# A nanobody against a Hyphomicrobiales helix-turn-helix protein

A helix glutamate stands out at this site on the target, a helix-turn-helix protein from Hyphomicrobiales, because all three CDR loops of the starting nanobody meet at it. Beside it lies a largely nonpolar surface of leucine, methionine and phenylalanine. All structures and binding effects here are computed rather than measured.

Target sequence: MTGRDFSLLAAQIRAARGLLGWSQDYLAKGCKMHRSTLADLEGGKREPHEATLSVLMNELAAAGIQFTETGVQFRKWPPKTYVPSGVKSKK

Starting binder: QVQLVESGGGVVQPGRSLRLSCAASGFSLSYYEVGWYRQAPGKQRELVASIFEPLGKINYADSVKGRFTISRDNSKNTMYLQMNSLKPEDTAVYYCAKIVIISDGIKVDYWGQGTQVTVSS

In silico complex, binder last:
Amino acid sequence: MTGRDFSLLAAQIRAARGLLGWSQDYLAKGCKMHRSTLADLEGGKREPHEATLSVLMNELAAAGIQFTETGVQFRKWPPKTYVPSGVKSKK
Amino acid sequence: QVQLVESGGGVVQPGRSLRLSCAASGFSLSYYEVGWYRQAPGKQRELVASIFEPLGKINYADSVKGRFTISRDNSKNTMYLQMNSLKPEDTAVYYCAKIVIISDGIKVDYWGQGTQVTVSS
């Protein structure tokens, strides 16, 4: 499928953030991106940059989110506490 | 819990084909960057092909363009590498990988165990 509609993926990302109880600012910080970048992505109106989407999807996976055909869920309840990479102290 | 299991390697003559499979568990291939790396004796691992389905992005190393095709079957959560017109230079251990793309390049999140491909006359 070559014509991309990002509205479903954007909705799934918003829902994932909701499941985690994270603000846009917190998720954006966790992914080391500007909040406006995340807001644009969550709007679903245009194709996100590859690195932006890749990092975001992997942070949500690390936090325990599983994407399904039309939704999202926790992989296991209760999820382990996870601090996003951009929020963690460096080692 | 993330596991990547490769299969389909073997010994073949130059000019022949092989199809590698990578069965994934613990995540859905359709939402993450995944790909194939290879490591020839005495060399570093190199990216062969990758796919990021949410964006419809597919990349190939120059050395394999036109000969190799990456694909997936989401119902089986399995990725494939179709390798046509094999050359001795393609001899390597092939690994599937779950990848994170960052502004400075590619990081591999998880590796498979590898499958040997040997192309010899």
């Amino acid at each position: 499928m070559t014509g991309r509609d990002f509205s479903l993926l954007a909705a799934q990302i918003r829902a994932a953030r909701g499941l985690l109880g994270w603000s846009q600012d917190y998720l954006a910080k966790g992914c080391k991106m500007h909040r406006s970048t995340l807001a644009d992505l969550e709007g679903g109106k245009r194709e996100p940059h590859e690195a932006t989407l890749s990092v975001l999807m992997n942070e949500l996976a690390a936090a325990g989110i599983q994407f399904t055909e039309t939704g999202v869920q926790f992989r296991k309840w209760p999820p382990k506490t996870y601090v996003p990479s951009g929020v963690k102290s460096k080692k | 819990q993330v596991q990547l299991v490769e299969s389909g390697g073997g010994v073949v003559q130059p000019g022949r084909s092989l199809r590698l499979s990578c069965a994934a568990s613990g995540f859905s291939l359709s939402y993450y960057e995944v790909g194939w790396y290879r490591q020839a004796p005495g060399k570093q691992r190199e990216l062969v092909a990758s796919i990021f389905e949410p964006l419809g992005k597919i990349n190939y190393a120059d050395s394999v363009k036109g000969r190799f095709t990456i694909s997936r079957d989401n119902s089986k959560n399995t990725m494939y590498l179709q390798m046509n017109s094999l050359k001795p230079e393609d001899t390597a251990v092939y690994y599937c990988a779950k990848i994170v793309i960052i502004s400075d390049g590619i990081k591999v999140d998880y590796w498979g165990q590898g499958t040997q491909v040997t192309v010899s006359s």

Each step makes replacements in the incumbent, the best binder so far.

## The CDR loops along the target helix

Step 1, Y32I/P54V/I101V, leaves the nanobody a far weaker predicted binder. Binder Y32 lies against target M57, N58 and A61, binder P54 grazes the surface, and binder I101 meets target E50, A51 and S54. The variant cannot be placed reliably. Losing the broad ring at 32 may matter, but the replacements cannot be separated.

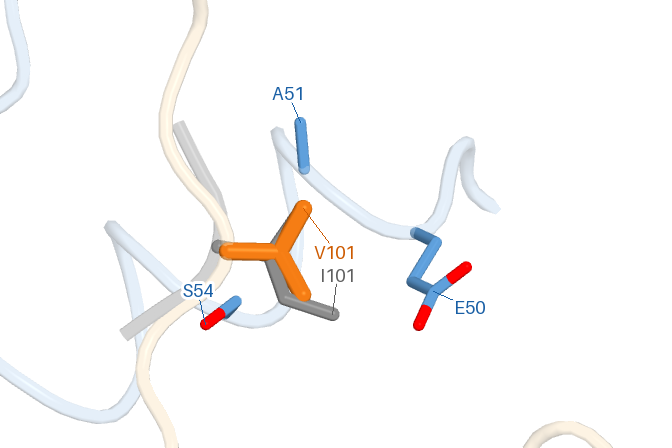
I101V beside target E50, A51 and S54, with the old side chain gray, the new one orange and target residues blue. Throughout, dashed lines are the polar contacts of just the one model drawn; the discussion ignores those that don't recur across predictions.

If E33R/L55Y/V100Y goes ahead in step 2, the incumbent is expected to remain much the better binder. Binder E33 sits near the like charge of target E50, so arginine looks complementary. However, bulky tyrosines also replace binder L55, among target F6, P48 and L53, and binder V100, against target N58. Crowding is plausible, with no dependable structure to confirm it.

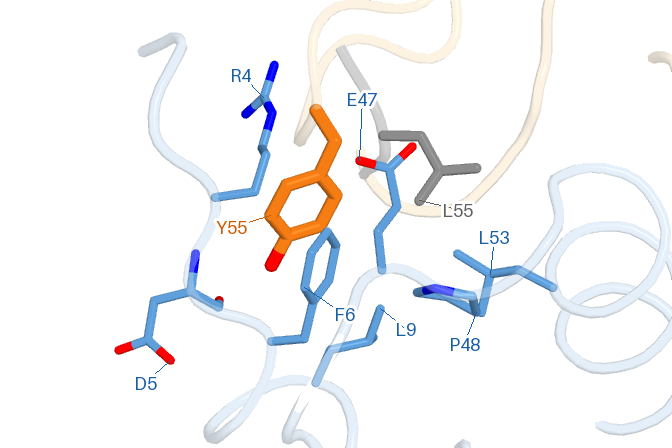
L55Y, laid onto the earlier design's pose, among target F6, E47, P48 and L53.

Introduced in step 3, Y32Q/V100L/I101T is a setback for predicted binding. Polar side chains replace the ring over target M57 and A61 and the isoleucine at target E50 and A51, while a longer one faces target N58. The new contacts are uncertain, though reduced nonpolar coverage of the helix could explain the loss.

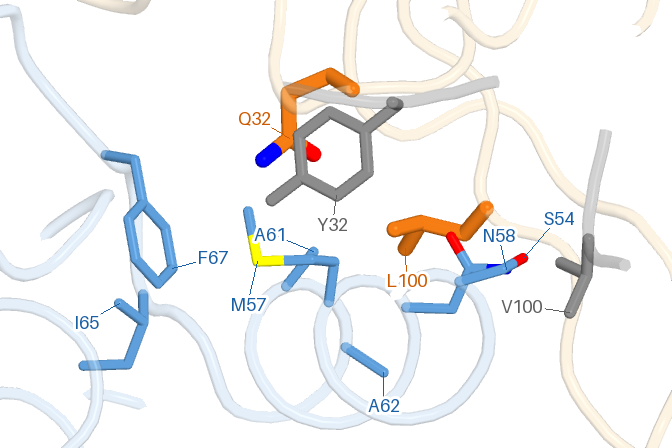
Y32Q/V100L near target M57, N58 and A61.

In step 4, Y31F leaves an about equally good predicted binder and is not kept. Binder Y31 contacts target L9, M57 and F67 and hydrogen bonds to the backbone of target T68. Phenylalanine gives up that bond and the L9 contact but rests against target M57, F67 and T68, suggesting that the ring matters more than the hydroxyl.

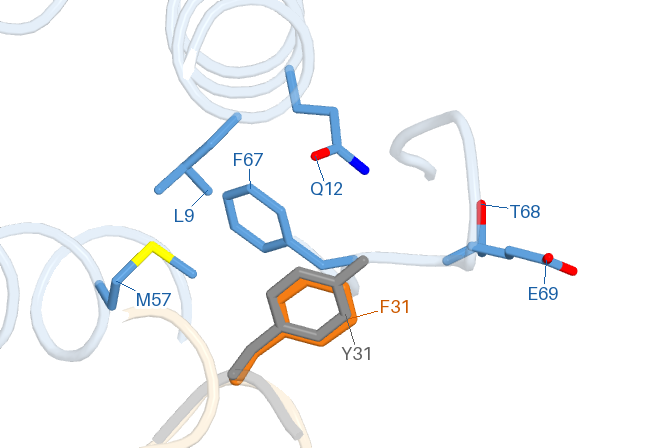
Y31F among target L9, M57, F67 and T68.

With G56D in step 5, the incumbent is predicted to stay the better binder. Binder G56 only brushes target R4. Aspartate could in principle pair with that arginine, but no reliable placement emerges. The CDR2 turn may need glycine's small size or backbone freedom.

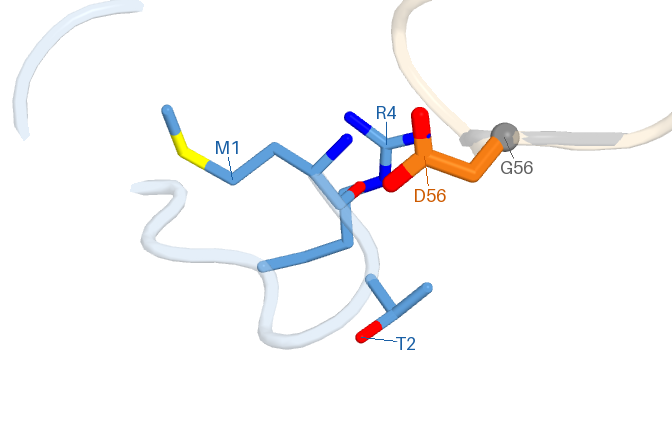
G56D, laid onto the earlier design's pose, near target M1, T2 and R4.

Step 6, E33I/I101V, is a large improvement for predicted binding and gives a new incumbent. Binder I33 lies against target E50, where two negative charges previously stood close together. Binder V101 keeps contact with target A51, although this model lacks the former contact with target E50 and the backbone hydrogen bond to target S54. Relief of repulsion is a natural reading, but neither replacement is tested alone.

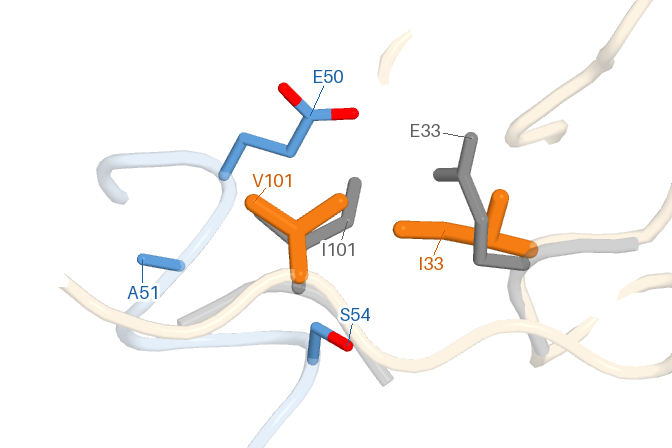
E33I/I101V beside target E50, A51 and S54.

## The CDR1 rings and the interface rim

In step 7, Y31D leaves a far weaker predicted binder. The incumbent's Y31 covers target L9, M57 and F67 and hydrogen bonds to target Q12 and the T68 backbone. The variant has no trustworthy bound structure. A short, charged aspartate probably leaves this patch uncovered and is costly to remove from water.

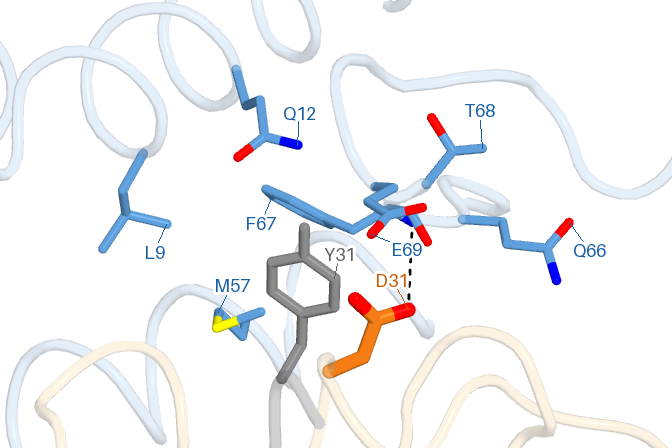
Y31D among target L9, Q12, M57 and F67.

If Y32F goes ahead in step 8, the incumbent is roughly matched in predicted binding, so it stays. Either ring contacts target M57, N58 and A61, and the hydroxyl appears to add little.

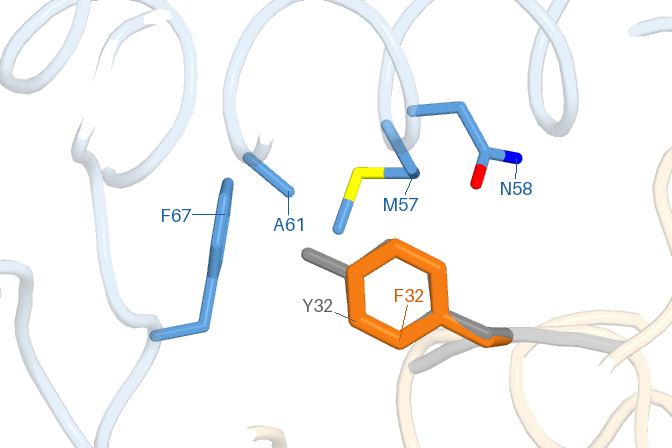
Y32F against target M57, N58 and A61.

Introduced in step 9, P54I/V100Y is about neutral for predicted binding and is set aside. Binder P54 now touches target L53 and makes a backbone hydrogen bond to target R4, whereas isoleucine only skims target R4, F6, L9 and L53. Binder Y100 meets target N58 as valine does, but binder Y32 loses its own contact there. A level result can conceal opposing effects.

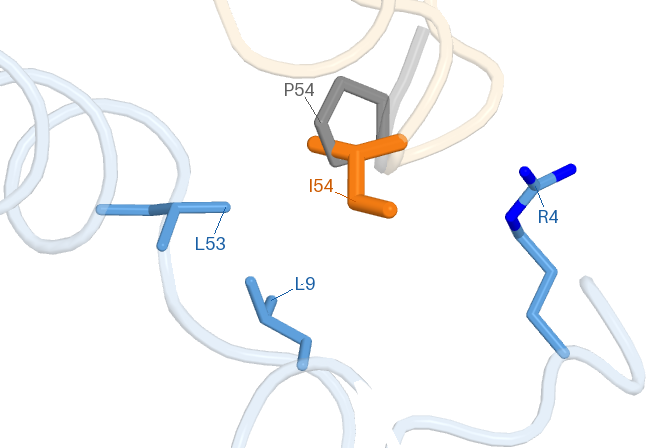
P54I near target R4, L9 and L53.

Step 10, S103R, leaves predicted binding about where it was, and the incumbent stands. Binder S103 has no lasting contact, and arginine just reaches target K32. A glancing encounter between two positive side chains presumably offers little.

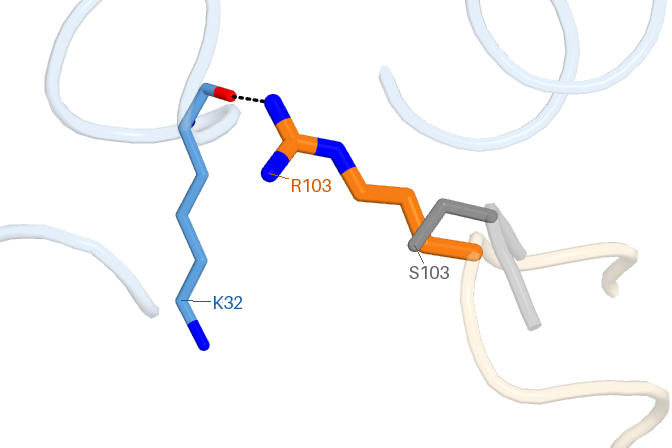
S103R near target K32.

## CDR2 and the nonpolar surface

Should F52Y go ahead in step 11, the incumbent is predicted to be by far the better binder. Binder F52 sits against target E50, L53 and S54, and the tyrosine variant cannot be positioned with confidence. Only a hydroxyl is added, so the ring probably occupies a close fit with no room or partner for a polar tip.

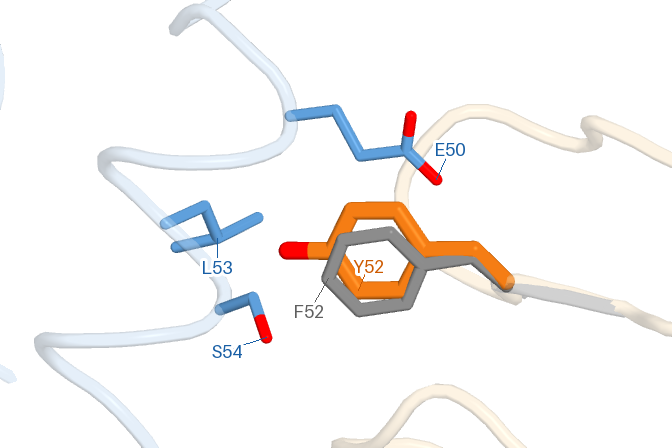
F52Y, laid onto the earlier design's pose, beside target E50, L53 and S54.

In step 12, L55K is a large setback for predicted binding. Binder L55 nestles among target F6, E47, P48, E50 and L53. The glutamates might seem to invite lysine, yet its contacts remain unresolved. This recess seems to favor a branched hydrocarbon over a charge.

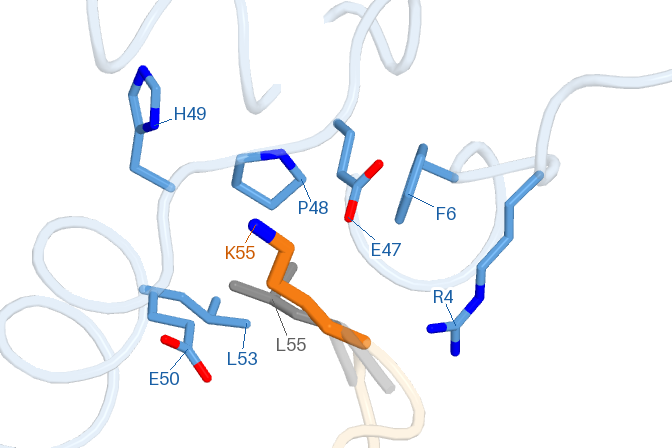
L55K among target F6, E47, P48, E50 and L53.

Step 13, P54I alone, leaves a stronger predicted binder, which becomes the incumbent. Proline's contact with target L53 and backbone bond to target R4 give way to light touches on target R4, F6, L9 and L53, while binder Y31 gains packing against target Q12. The local contacts do not explain the gain well, though the loops may settle differently without proline. Comparison with step 9 suggests that V100Y cancels the benefit.

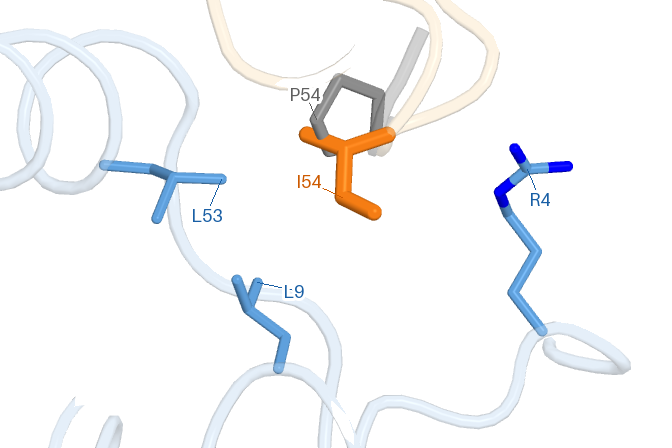
P54I beside target R4, L9 and L53.

Against Y31N/V100L in step 14, the incumbent is expected to bind far better. Asparagine removes the ring spanning target L9, Q12, M57 and F67, and leucine adds bulk at target N58. No dependable complex results. The loss resembles that with Y31D, although leucine may contribute.

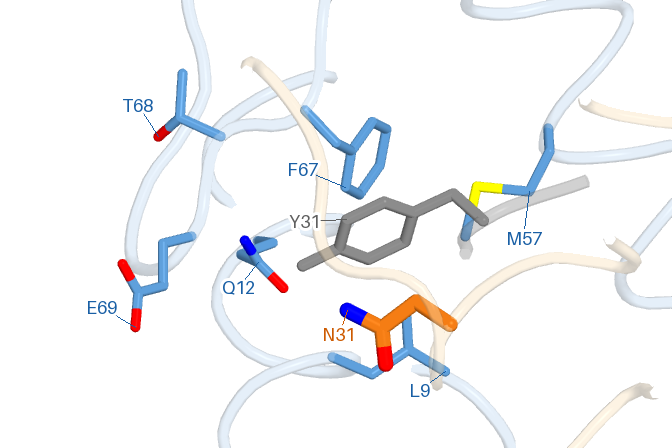
Y31N among target L9, Q12, M57 and F67.

Introduced in step 15, Y31V/F52K/V100H is a severe setback for modelled binding. The binder loses one ring at target M57 and F67 and another at target L53 and S54, while histidine replaces the valine at target N58. Its placement is uncertain. Any attraction between the lysine and target E50 apparently fails to compensate.

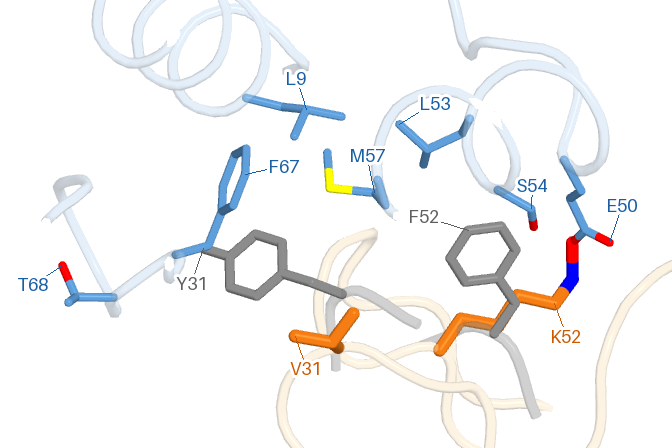
Y31V/F52K near target E50, L53, M57 and F67.

In step 16, F52L/L55Y/G56L leaves a much weaker predicted binder. Position 52 loses its ring beside target L53, position 55 gains one at target F6 and P48, and the glycine near target R4 acquires a side chain. There is no reliable new structure, but each position has already proved sensitive alone, so several may share the cost.

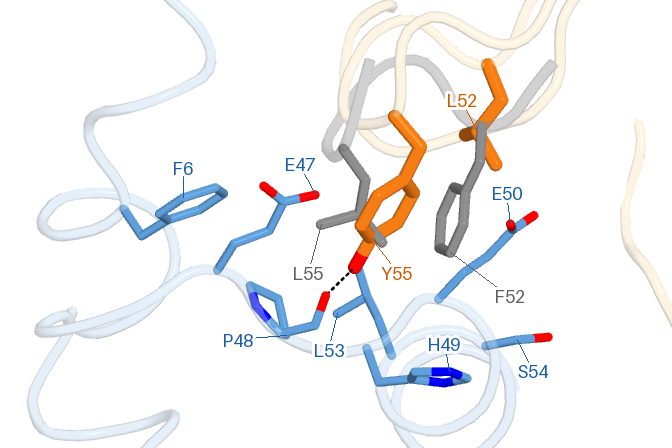
F52L/L55Y among target F6, P48, E50 and L53.

## The helix face under CDR1 and CDR3

If I33Y goes ahead in step 17, the incumbent remains far ahead in predicted binding. Tyrosine keeps the contact with target E50 and adds a hydrogen bond to it. Meanwhile binder K57 loses its salt bridge to target E47, and binder L55 gains contact with that glutamate. The larger ring may disturb its neighbors at a cost greater than the new bond repays.

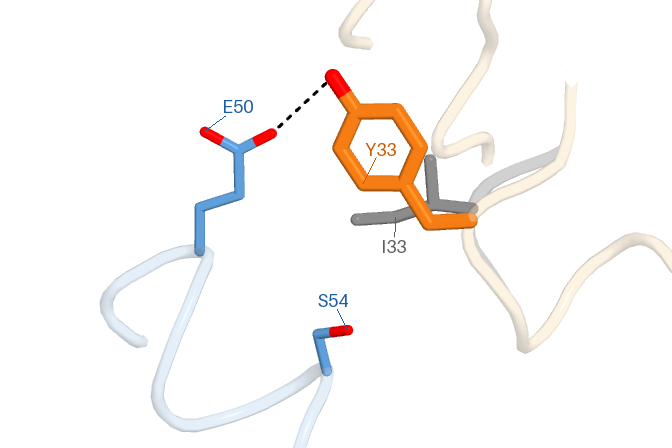
I33Y beside target E50 and S54.

Step 18, Y31R/I54L, is a large setback for computed binding. Binder R31 retains hydrogen bonds to target Q12 and the T68 backbone and contacts with target M57 and F67, but loses packing against target L9 and Q12. Binder L54 presses on target L9, L53 and M57. Elsewhere, binder S28 loses its bond to the target F67 backbone, and binder V101 its packing against target S54. Closer contact at 54 may come with poorer seating overall, though neither replacement is isolated.

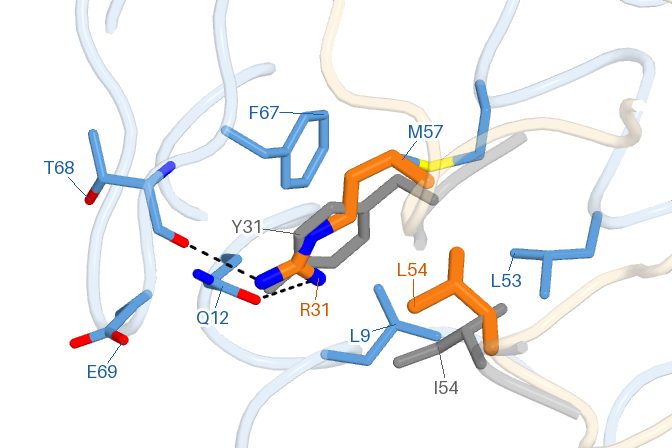
Y31R/I54L among target L9, Q12, L53, M57 and F67.

In step 19, Y32F/I102T/S103R leaves a stronger predicted binder and is carried forward. Binder F32 keeps the contacts with target M57, N58 and A61. Binder T102 meets target V55, where isoleucine had no steady partner, and binder R103 grazes target K32 and A51. Binder V101 loses packing against target S54. Y32F and S103R are each neutral on an earlier incumbent, which makes the threonine contact suggestive, but the gain belongs to the combination.

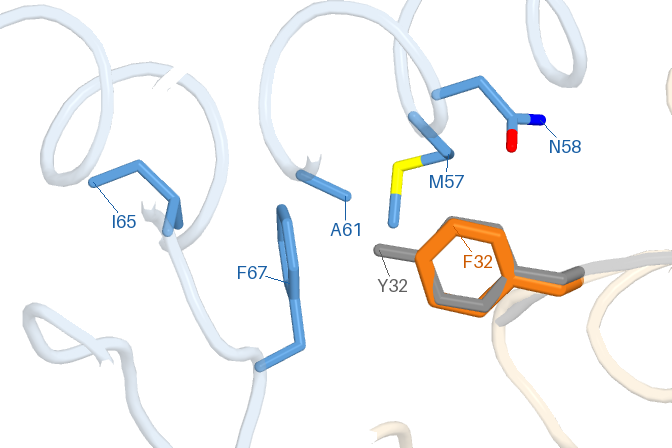
Y32F beside target M57, N58 and A61.

## The whole interface

The best design overall is that of step 19. It carries Y32F/E33I/P54I/I101V/I102T/S103R and is predicted to bind far better than the start, with a confidently modelled interface.

Final binder: QVQLVESGGGVVQPGRSLRLSCAASGFSLSYFIVGWYRQAPGKQRELVASIFEILGKINYADSVKGRFTISRDNSKNTMYLQMNSLKPEDTAVYYCAKIVVTRDGIKVDYWGQGTQVTVSS

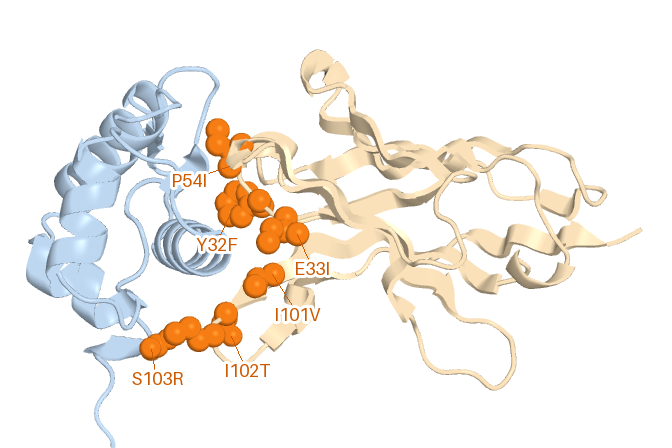
The final complex, with the target pale blue, the binder pale orange and side chains that differ from the start as orange spheres.

The predictions favor an interface carried by binder positions 31, 32, 52 and 55. Tyrosine or phenylalanine suits 31 and 32, around target M57. CDR2 looks stricter, preferring phenylalanine at 52 and leucine at 55 around target L53, with isoleucine at 54 and glycine at 56. Facing target E50, the favored designs have an uncharged, medium-sized isoleucine at 33.

In CDR3, the best model has compact V100, V101 and T102 against target N58, A51 and V55, respectively. Hydrogen bonds supplement the packing: binder S28 to the target F67 backbone, binder Y31 to target Q12 and the T68 backbone, binder K98 to target N58, and the binder V101 backbone to target S54.

The predictions disfavor aspartate at binder 31 or 56, lysine at 55, and tyrosine at 33, 52 and probably 100. On this target, they favor preserving a close nonpolar fit over adding a charge or hydrogen bond simply because a partner lies nearby.